Q: The target is a DUF3016 domain-containing protein from Idiomarina, possibly a single domain of it, and the binder is a 78-residue minibinder.

Target sequence: MRVQGILGTVLLAFSFSALAGTAEVSWKDVDSYTDIRPADGLKDRYQQKVMDNLTEHFQSLAEKLPEEQKLEITVTDVDLTGRLEPTFGRSTSNFVRIVREIDFPRMEFDYRLVGSAGEVLKEGQANVKNMSFNYDGLASRVRRNDLYFEEEMLTEWFEETLLNQPDE

Starting binder: MLEEVIELAEKNGFEPVEYEEDDDSVFVVLKLKDSERIGVIIIIKRYDGDYFVNIYDLGPEAEALAENLIEEIKELIQ

Folding the sequences together gives this model.
């Protein structure tokens, strides 16, 4: 006589979260941004991809914060690296983004760093630019991440503004 | 498409230093033949019959040559 109990296991992956800070990113008035590449149908997907990727980057940065802290970001302008130039001829859905050495990215956003009791630890308005490139391994980096310059710019802001400042 | 991009690059005085092609993408790293510095990076991705292209023009030394290459790449992918 064989008893085979299949335990009906609810496969909820119980992840023990690494206990780290979080980020919440809001995108305000995106149609007013300087350059986030508004476009027809296929290019709307690109715009959404940009917002999703930059949101994930802020969330990844916030993991460097203590678990009780939350970084609240309200993006008010984006000026992506380079310029989007249309191709000519039979298809107008093809675009070429040209990054010239002088085409640095820029973003504007409001930020608040909130502690566990809801207290504001730090807040301000940021207008960030990336005015220098790290050329070491650049080809590999931009191959894997077409927002490399934007993300590097945000990383530098985060480290200078939120990590390298002593608590007061 | 990789072969066409490399031919256009060499025509314009560039030398490929790294390149790869797979089913939906082309990746090319270029320098000027007289330079040790990377001057141009070209990334072409194909999605559903369309191209999404990033061209990184990293050096003022090659500006006119890079602009001509860029225009020829635009013609290639249209």

How does the starting design sit?

A: All structures and binding changes here are computed predictions, not lab measurements. The binder's fourth strand pairs with a target strand, backbone to backbone, along Arg97, Val99 and Glu101. Binder Phe27, Ile41 and Ile43 lie against a target helix carrying Leu138, Ala139, Val142 and Arg143, while the binder's second helix reaches target Thr87 and Ile98. This design is the first reference.

Q: Do p.Asp50Val and p.Leu58Glu together tend to improve or spoil binding?

A: Neither, by prediction, so the reference stays. In the binder's fourth strand, position 50 gives up a hydrogen bond to target Ser93, and loop position 58 stops touching target Leu138. The pose shifts, and neither new side chain finds a steady partner.

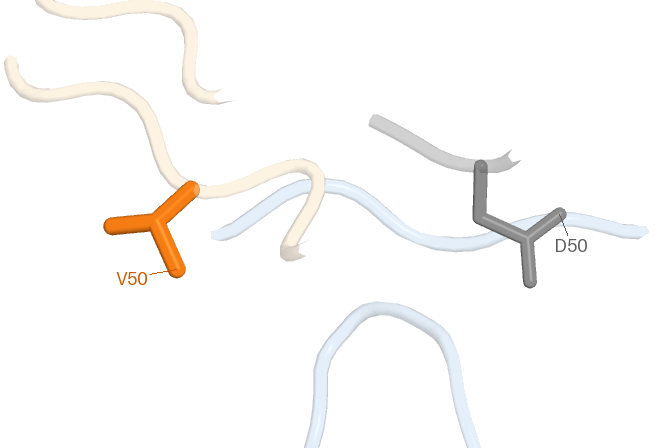
The p.Asp50Val swap, with the old binder laid onto the new pose and no target residue near enough to draw; close-ups show old side chains gray, new ones orange and target residues blue. Only one of the repeated predictions is pictured each time, with dashes for its possible hydrogen bonds; a bond that most other predictions lack is treated as absent in the text.

Q: Tell me whether p.Phe52Trp with p.Ile77Val affects binding.

A: It seems to: predicted binding improves, and this variant becomes the reference. On the binder's fourth strand, Phe52 only grazes target Phe95, whereas the larger tryptophan rests against target Arg45 and Tyr46. In the second helix, Val77 keeps a backbone hydrogen bond to target Asn94 but leaves Thr87. The broader ring plausibly helps, though neither swap is tested alone.

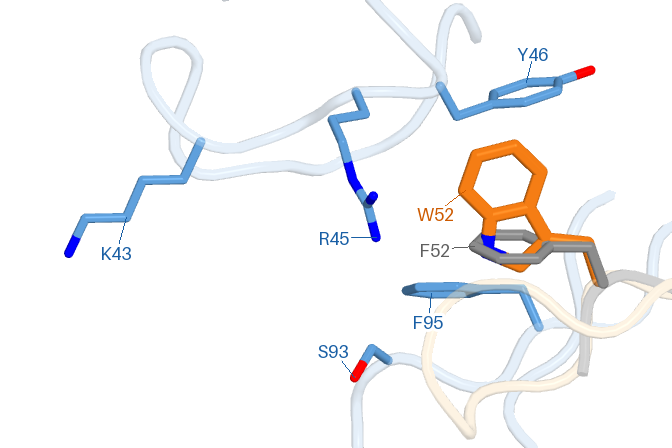
The p.Phe52Trp swap near target Arg45, Tyr46 and Phe95.

Q: Could p.Tyr56Phe weaken the interaction?

A: Yes, it is predicted to, and the swap is dropped. Binder Tyr56, on the fourth strand, nestles against target Val99, Val142 and Phe149. Phenylalanine retains only Val99. The hydroxyl may supply the reach or positioning needed to bridge the target's strand and helix.

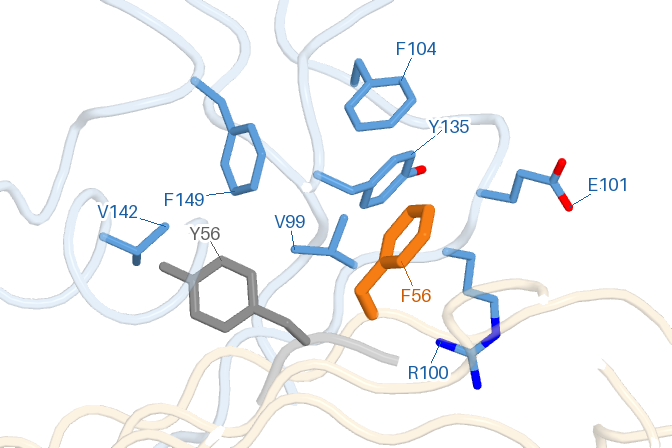
The p.Tyr56Phe swap near target Val99, Val142 and Phe149.

Q: p.Val53Glu: keep or toss?

A: Toss; predicted binding is far worse. Binder Val53 sits within the paired strand, bonding to the backbone of target Phe95 and Arg97 and leaning on Val96. With glutamate, no reliable placement of the binder emerges. Burying a charge against that nonpolar neighbor is the likely problem.

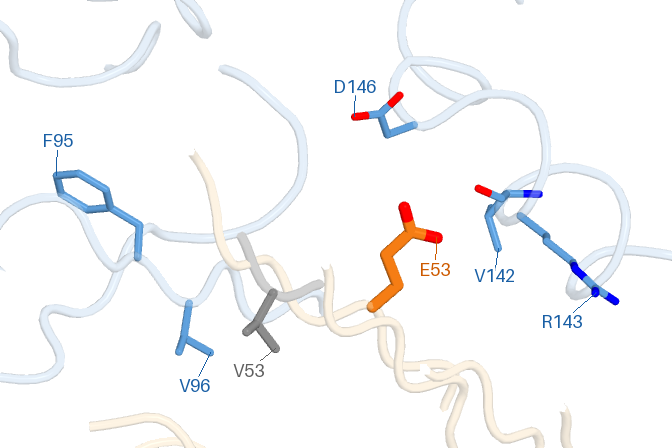
The p.Val53Glu variant laid onto the earlier pose, near target Phe95 and Val96.

Q: Does p.Tyr47Asp tend to help or hurt binding?

A: It tends to hurt in the predictions, so tyrosine stays. Binder Tyr47, in the third strand, just brushes target Arg45 and Lys49. Aspartate might seem suited to those positive charges, but makes no lasting contact. The pose moves, and binder Ile41, Ile43 and Val53 each lose a nonpolar contact.

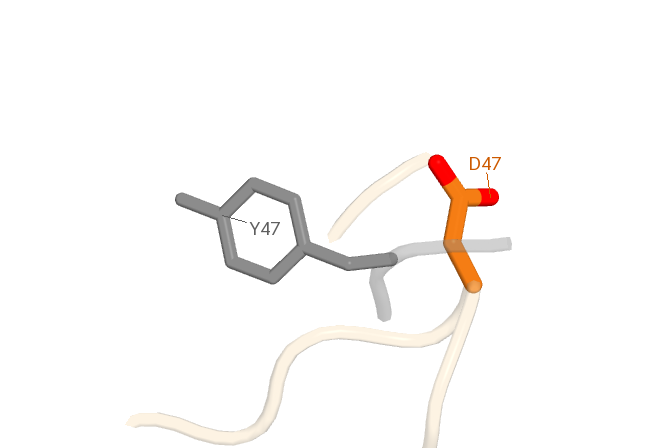
The p.Tyr47Asp swap, with the old binder laid onto the new pose and no target residue near enough to draw.

Q: Tell me whether p.Asp50Tyr changes binding.

A: It seems to: modelled binding weakens, and the reference holds. The binder's fourth strand trades its hydrogen bond to target Ser93 for contact with target Asp40. The earlier valine variant loses that bond without evident cost, so tyrosine's bulk may be the trouble.

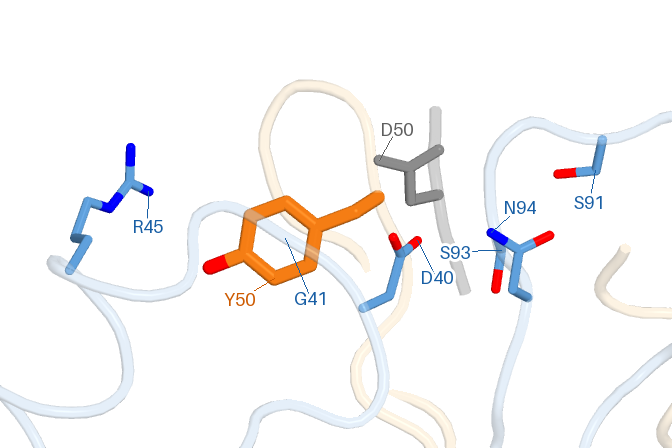
The p.Asp50Tyr swap near target Asp40, Arg45 and Ser93.

Q: Could p.Lys45Arg with p.Asp57Leu weaken the interaction?

A: Unlikely; it should strengthen it greatly, and this variant becomes the reference. On the binder's third strand, Lys45 hardly reaches target Arg143. Arginine hydrogen-bonds to that residue's backbone and forms a salt bridge with target Asp146. On the fourth strand, position 57 exchanges a salt bridge with target Arg100 for nonpolar contact with Ile98, keeping its backbone bond to Val99. Both swaps look well matched, and their shares cannot be separated.

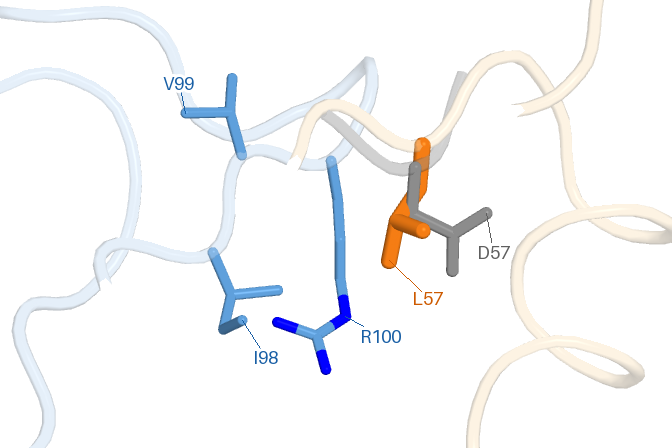
The p.Asp57Leu swap near target Ile98, Val99 and Arg100.

Q: p.Arg45His with p.Leu57His: keep or toss?

A: Toss; computed binding falls sharply. Binder His45 still hydrogen-bonds to target Asp146, but the salt bridge and the bond to target Arg143 disappear. Binder His57 touches target Arg100 instead of Ile98. Histidine probably offers too little reach and charge at one site and too much polarity at the other, though either could dominate.

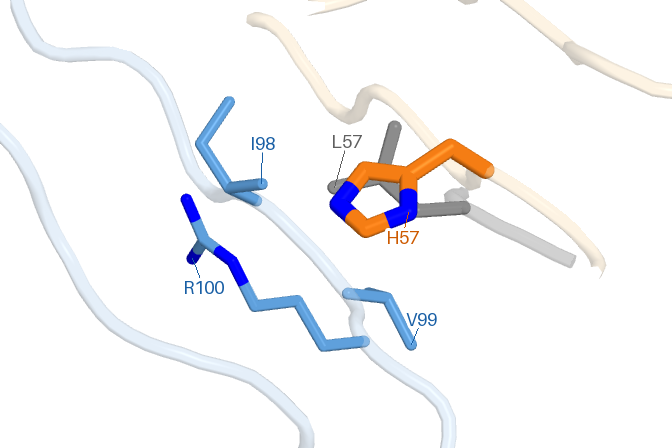
The p.Leu57His swap near target Ile98, Val99 and Arg100.

Q: Does p.Asn54Asp tend to improve or spoil binding?

A: It is predicted to do neither, and is not carried forward. Binder Asn54, on the fourth strand, skims target Arg97 and Asp146. Aspartate forms a salt bridge with the former but brings like charge near the latter, which loses its salt bridge to binder Arg45. The effects may cancel.

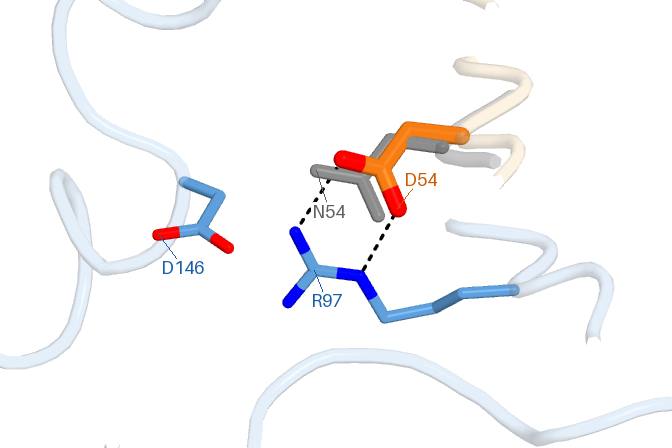
The p.Asn54Asp swap near target Arg97 and Asp146.

Q: Tell me whether p.Leu58Ile with p.Gln78Arg affects binding.

A: It doesn't appear to in the predictions, so the reference stands. At binder loop position 58, isoleucine keeps target Tyr135 but loses Leu138. At the binder's C-terminus, glutamine touches target Phe88 and bonds to the backbone of Gly89; arginine reverses those roles.

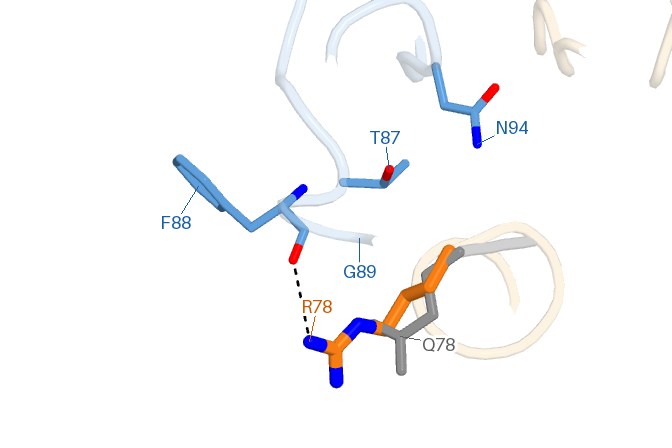
The p.Gln78Arg swap near target Phe88 and Gly89.

Q: Could p.Asp48Ser with p.Ile55Trp weaken the interaction?

A: Yes, a large loss is predicted, and both are dropped. Serine removes the binder loop's salt bridge to target Arg45. On the fourth strand, Trp55 keeps its backbone bonds and its contact with target Ile98, but loses Val96. Binder Tyr51 also loses its bond to target Asn94. The missing charge, an ill-fitting ring or both could be responsible.

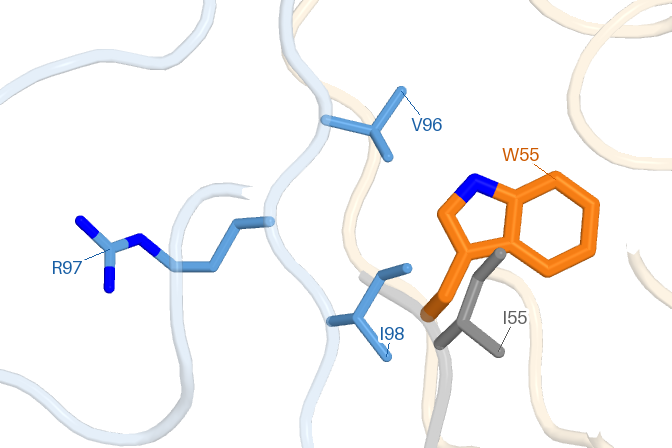
The p.Ile55Trp swap near target Val96, Arg97 and Ile98.

Q: p.Gly59Pro: keep or toss?

A: Toss; predicted binding worsens. In the binder loop after the fourth strand, glycine lightly touches target Glu101, and proline lightly touches Tyr135. Those contacts explain little. Proline's rigidity and missing backbone NH may suit this spot poorly.

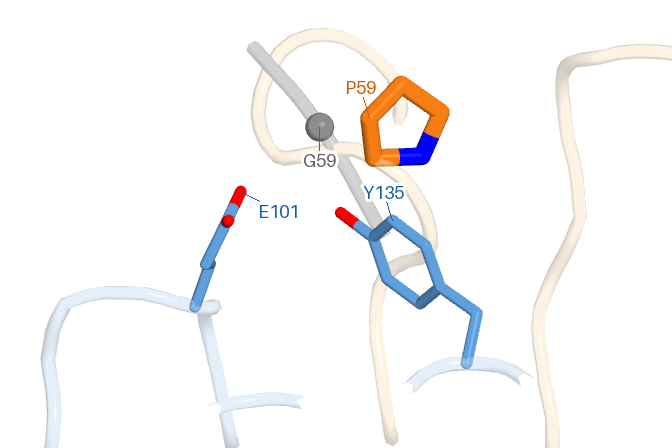
The p.Gly59Pro swap near target Glu101 and Tyr135.

Q: Do p.Tyr47Trp and p.Ile70Met tend to help or hurt binding?

A: The pair is predicted to hurt, so neither stays. Binder Trp47 lies more fully against target Arg45 than tyrosine does, and Met70, in the second helix, touches target Ile98 just as isoleucine does. Binder Ile55 slips off target Val96, but the contacts offer no clear cause.

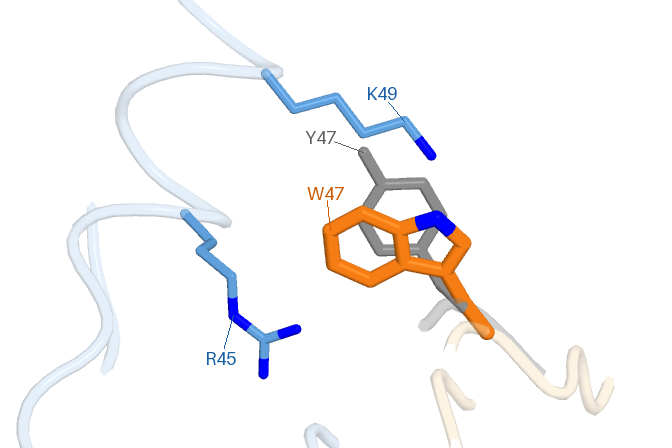
The p.Tyr47Trp swap near target Arg45 and Lys49.

Q: Tell me whether p.Gln78Asn changes binding.

A: Not appreciably, by prediction, and glutamine remains. The binder's shorter terminal side chain touches target Gly89, but loses the hydrogen bond there and the contact with Phe88. Taken with the arginine variant, this suggests a tolerant position.

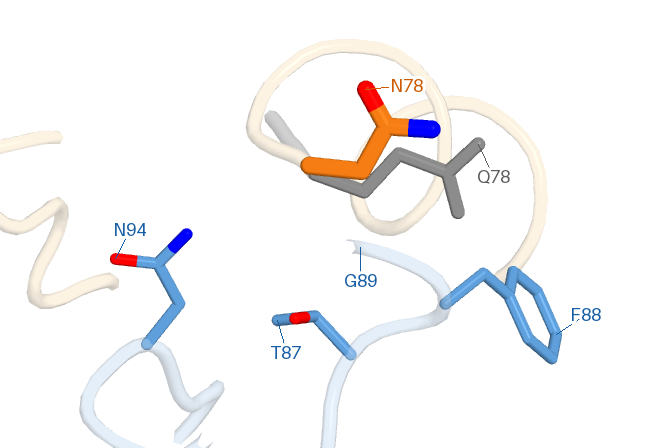
The p.Gln78Asn swap near target Phe88 and Gly89.

Q: Could p.Phe27Arg with p.Ile55Asp weaken the interaction?

A: Yes, severely, according to the prediction, so both are discarded. On the binder's second strand, Arg27 leaves target Ala139, stays on Arg143 and gains a salt bridge with Asp146. Binder Asp55 loses target Ile98 and the backbone pairing with Arg97 and Val99, though one hydrogen bond to Arg97 remains. The pose shifts. Disturbed strand pairing is a plausible cause, but neither swap is isolated.

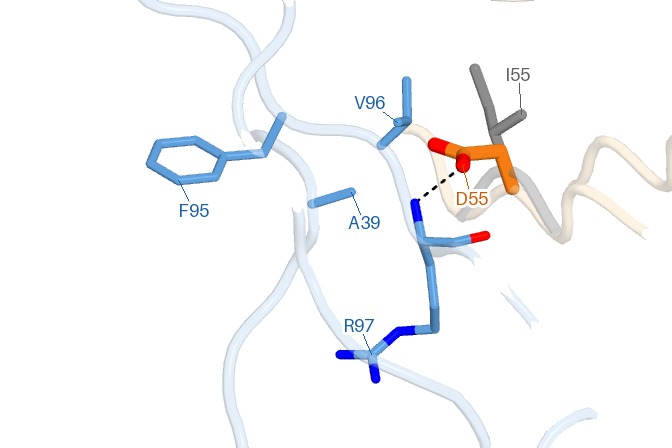
The p.Ile55Asp swap, with the old binder laid onto the new pose, near target Phe95, Val96 and Arg97.

Q: p.Phe27Met with p.Leu57Phe: keep or toss?

A: Toss; modelled binding worsens. Binder Met27 still meets target Ala139 and Arg143, and binder Phe57 still meets Ile98 and bonds to Val99. Farther away, binder Lys74 and Gln78 lose target Phe88. The swapped residues' own contacts do not explain the decline.

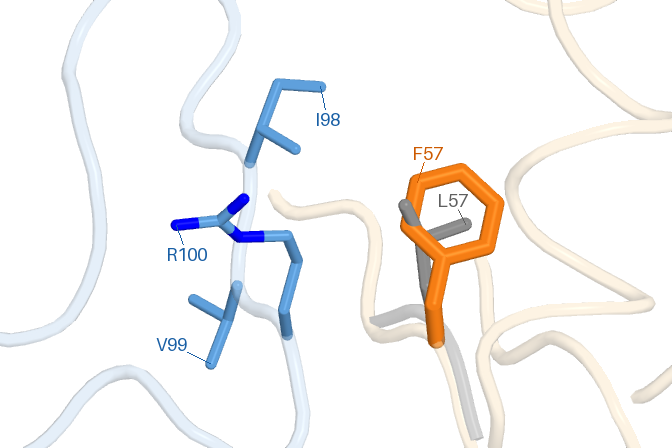
The p.Leu57Phe swap near target Ile98, Val99 and Arg100.

Q: Does p.Leu58Arg tend to improve or spoil binding?

A: It tends to improve predicted binding, and this variant becomes the reference. In the binder loop, arginine's long stem preserves leucine's contacts with target Tyr135 and Leu138, while its tip forms a salt bridge with Glu101. Binder Leu57 also gains a backbone bond to Glu101. The glutamate and isoleucine variants lose Leu138 with little effect, so the benefit probably comes from engaging Glu101.

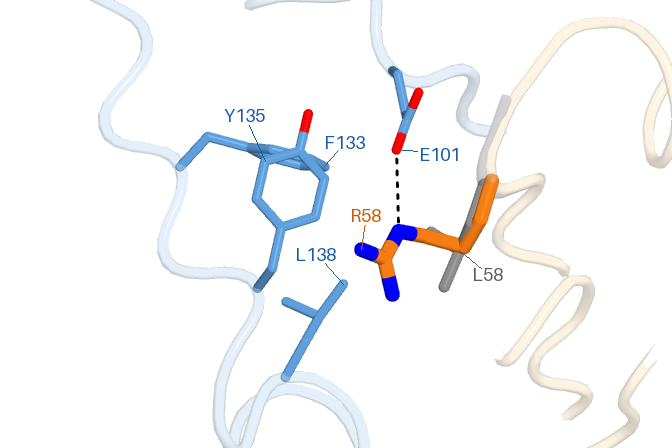
The p.Leu58Arg swap near target Glu101, Tyr135 and Leu138.

Q: Tell me whether p.Ile41Leu affects binding.

A: It seems to: predicted binding weakens, and isoleucine stays. From the binder's third strand, Ile41 touches target Leu138, Ala139 and Val142, while leucine reaches only Ala139. Binder Leu57 also loses its bond to target Glu101. The two side chains are the same size, so branching probably decides the fit.

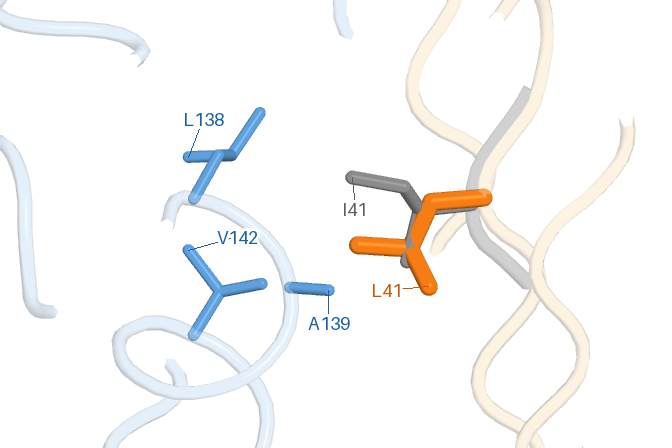
The p.Ile41Leu swap near target Leu138, Ala139 and Val142.

Q: Which design comes out best overall?

A: The one carrying p.Lys45Arg, p.Phe52Trp, p.Asp57Leu, p.Leu58Arg and p.Ile77Val. Its predicted binding is far better than the starting design's, and its interface is modelled with confidence.

Final binder: MLEEVIELAEKNGFEPVEYEEDDDSVFVVLKLKDSERIGVIIIIRRYDGDYWVNIYLRGPEAEALAENLIEEIKELVQ

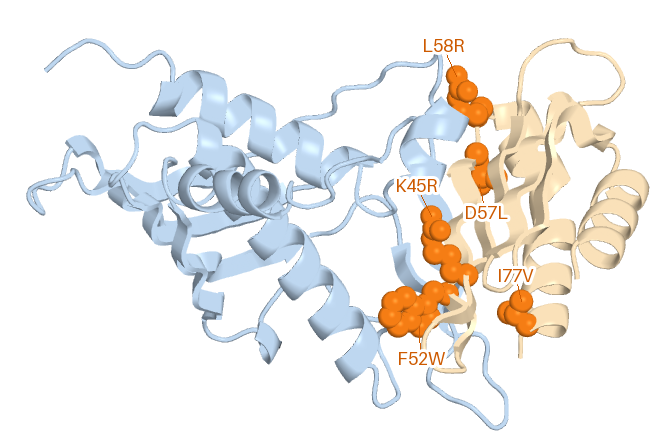
The whole final complex, with the target pale blue, the binder pale orange and side chains that differ from the start as orange spheres.

Q: What does this target want from a binder?

A: The predictions favor a strand paired along target Phe95 to Glu101, with medium-sized nonpolar side chains against target Val96 and Ile98: binder Val53, Ile55 and Leu57. Against the target helix they favor specific shapes, with binder Ile41 spanning Leu138, Ala139 and Val142, and binder Tyr56 reaching Val142 and Phe149.

Around that core, they favor binder Arg58 facing target Glu101. Binder Arg45 facing target Asp146, and binder Trp52 against target Arg45 and Tyr46, also belong to the preferred design, though these two and Leu57 each arrive alongside another swap. Binder position 78 looks forgiving.

The predictions argue against charge at binder position 53, aspartate at 47, tyrosine at 50 and proline at 59, and less directly against charge or bulk at 55. Even conservative swaps at binder positions 41 and 56 are expected to cost binding.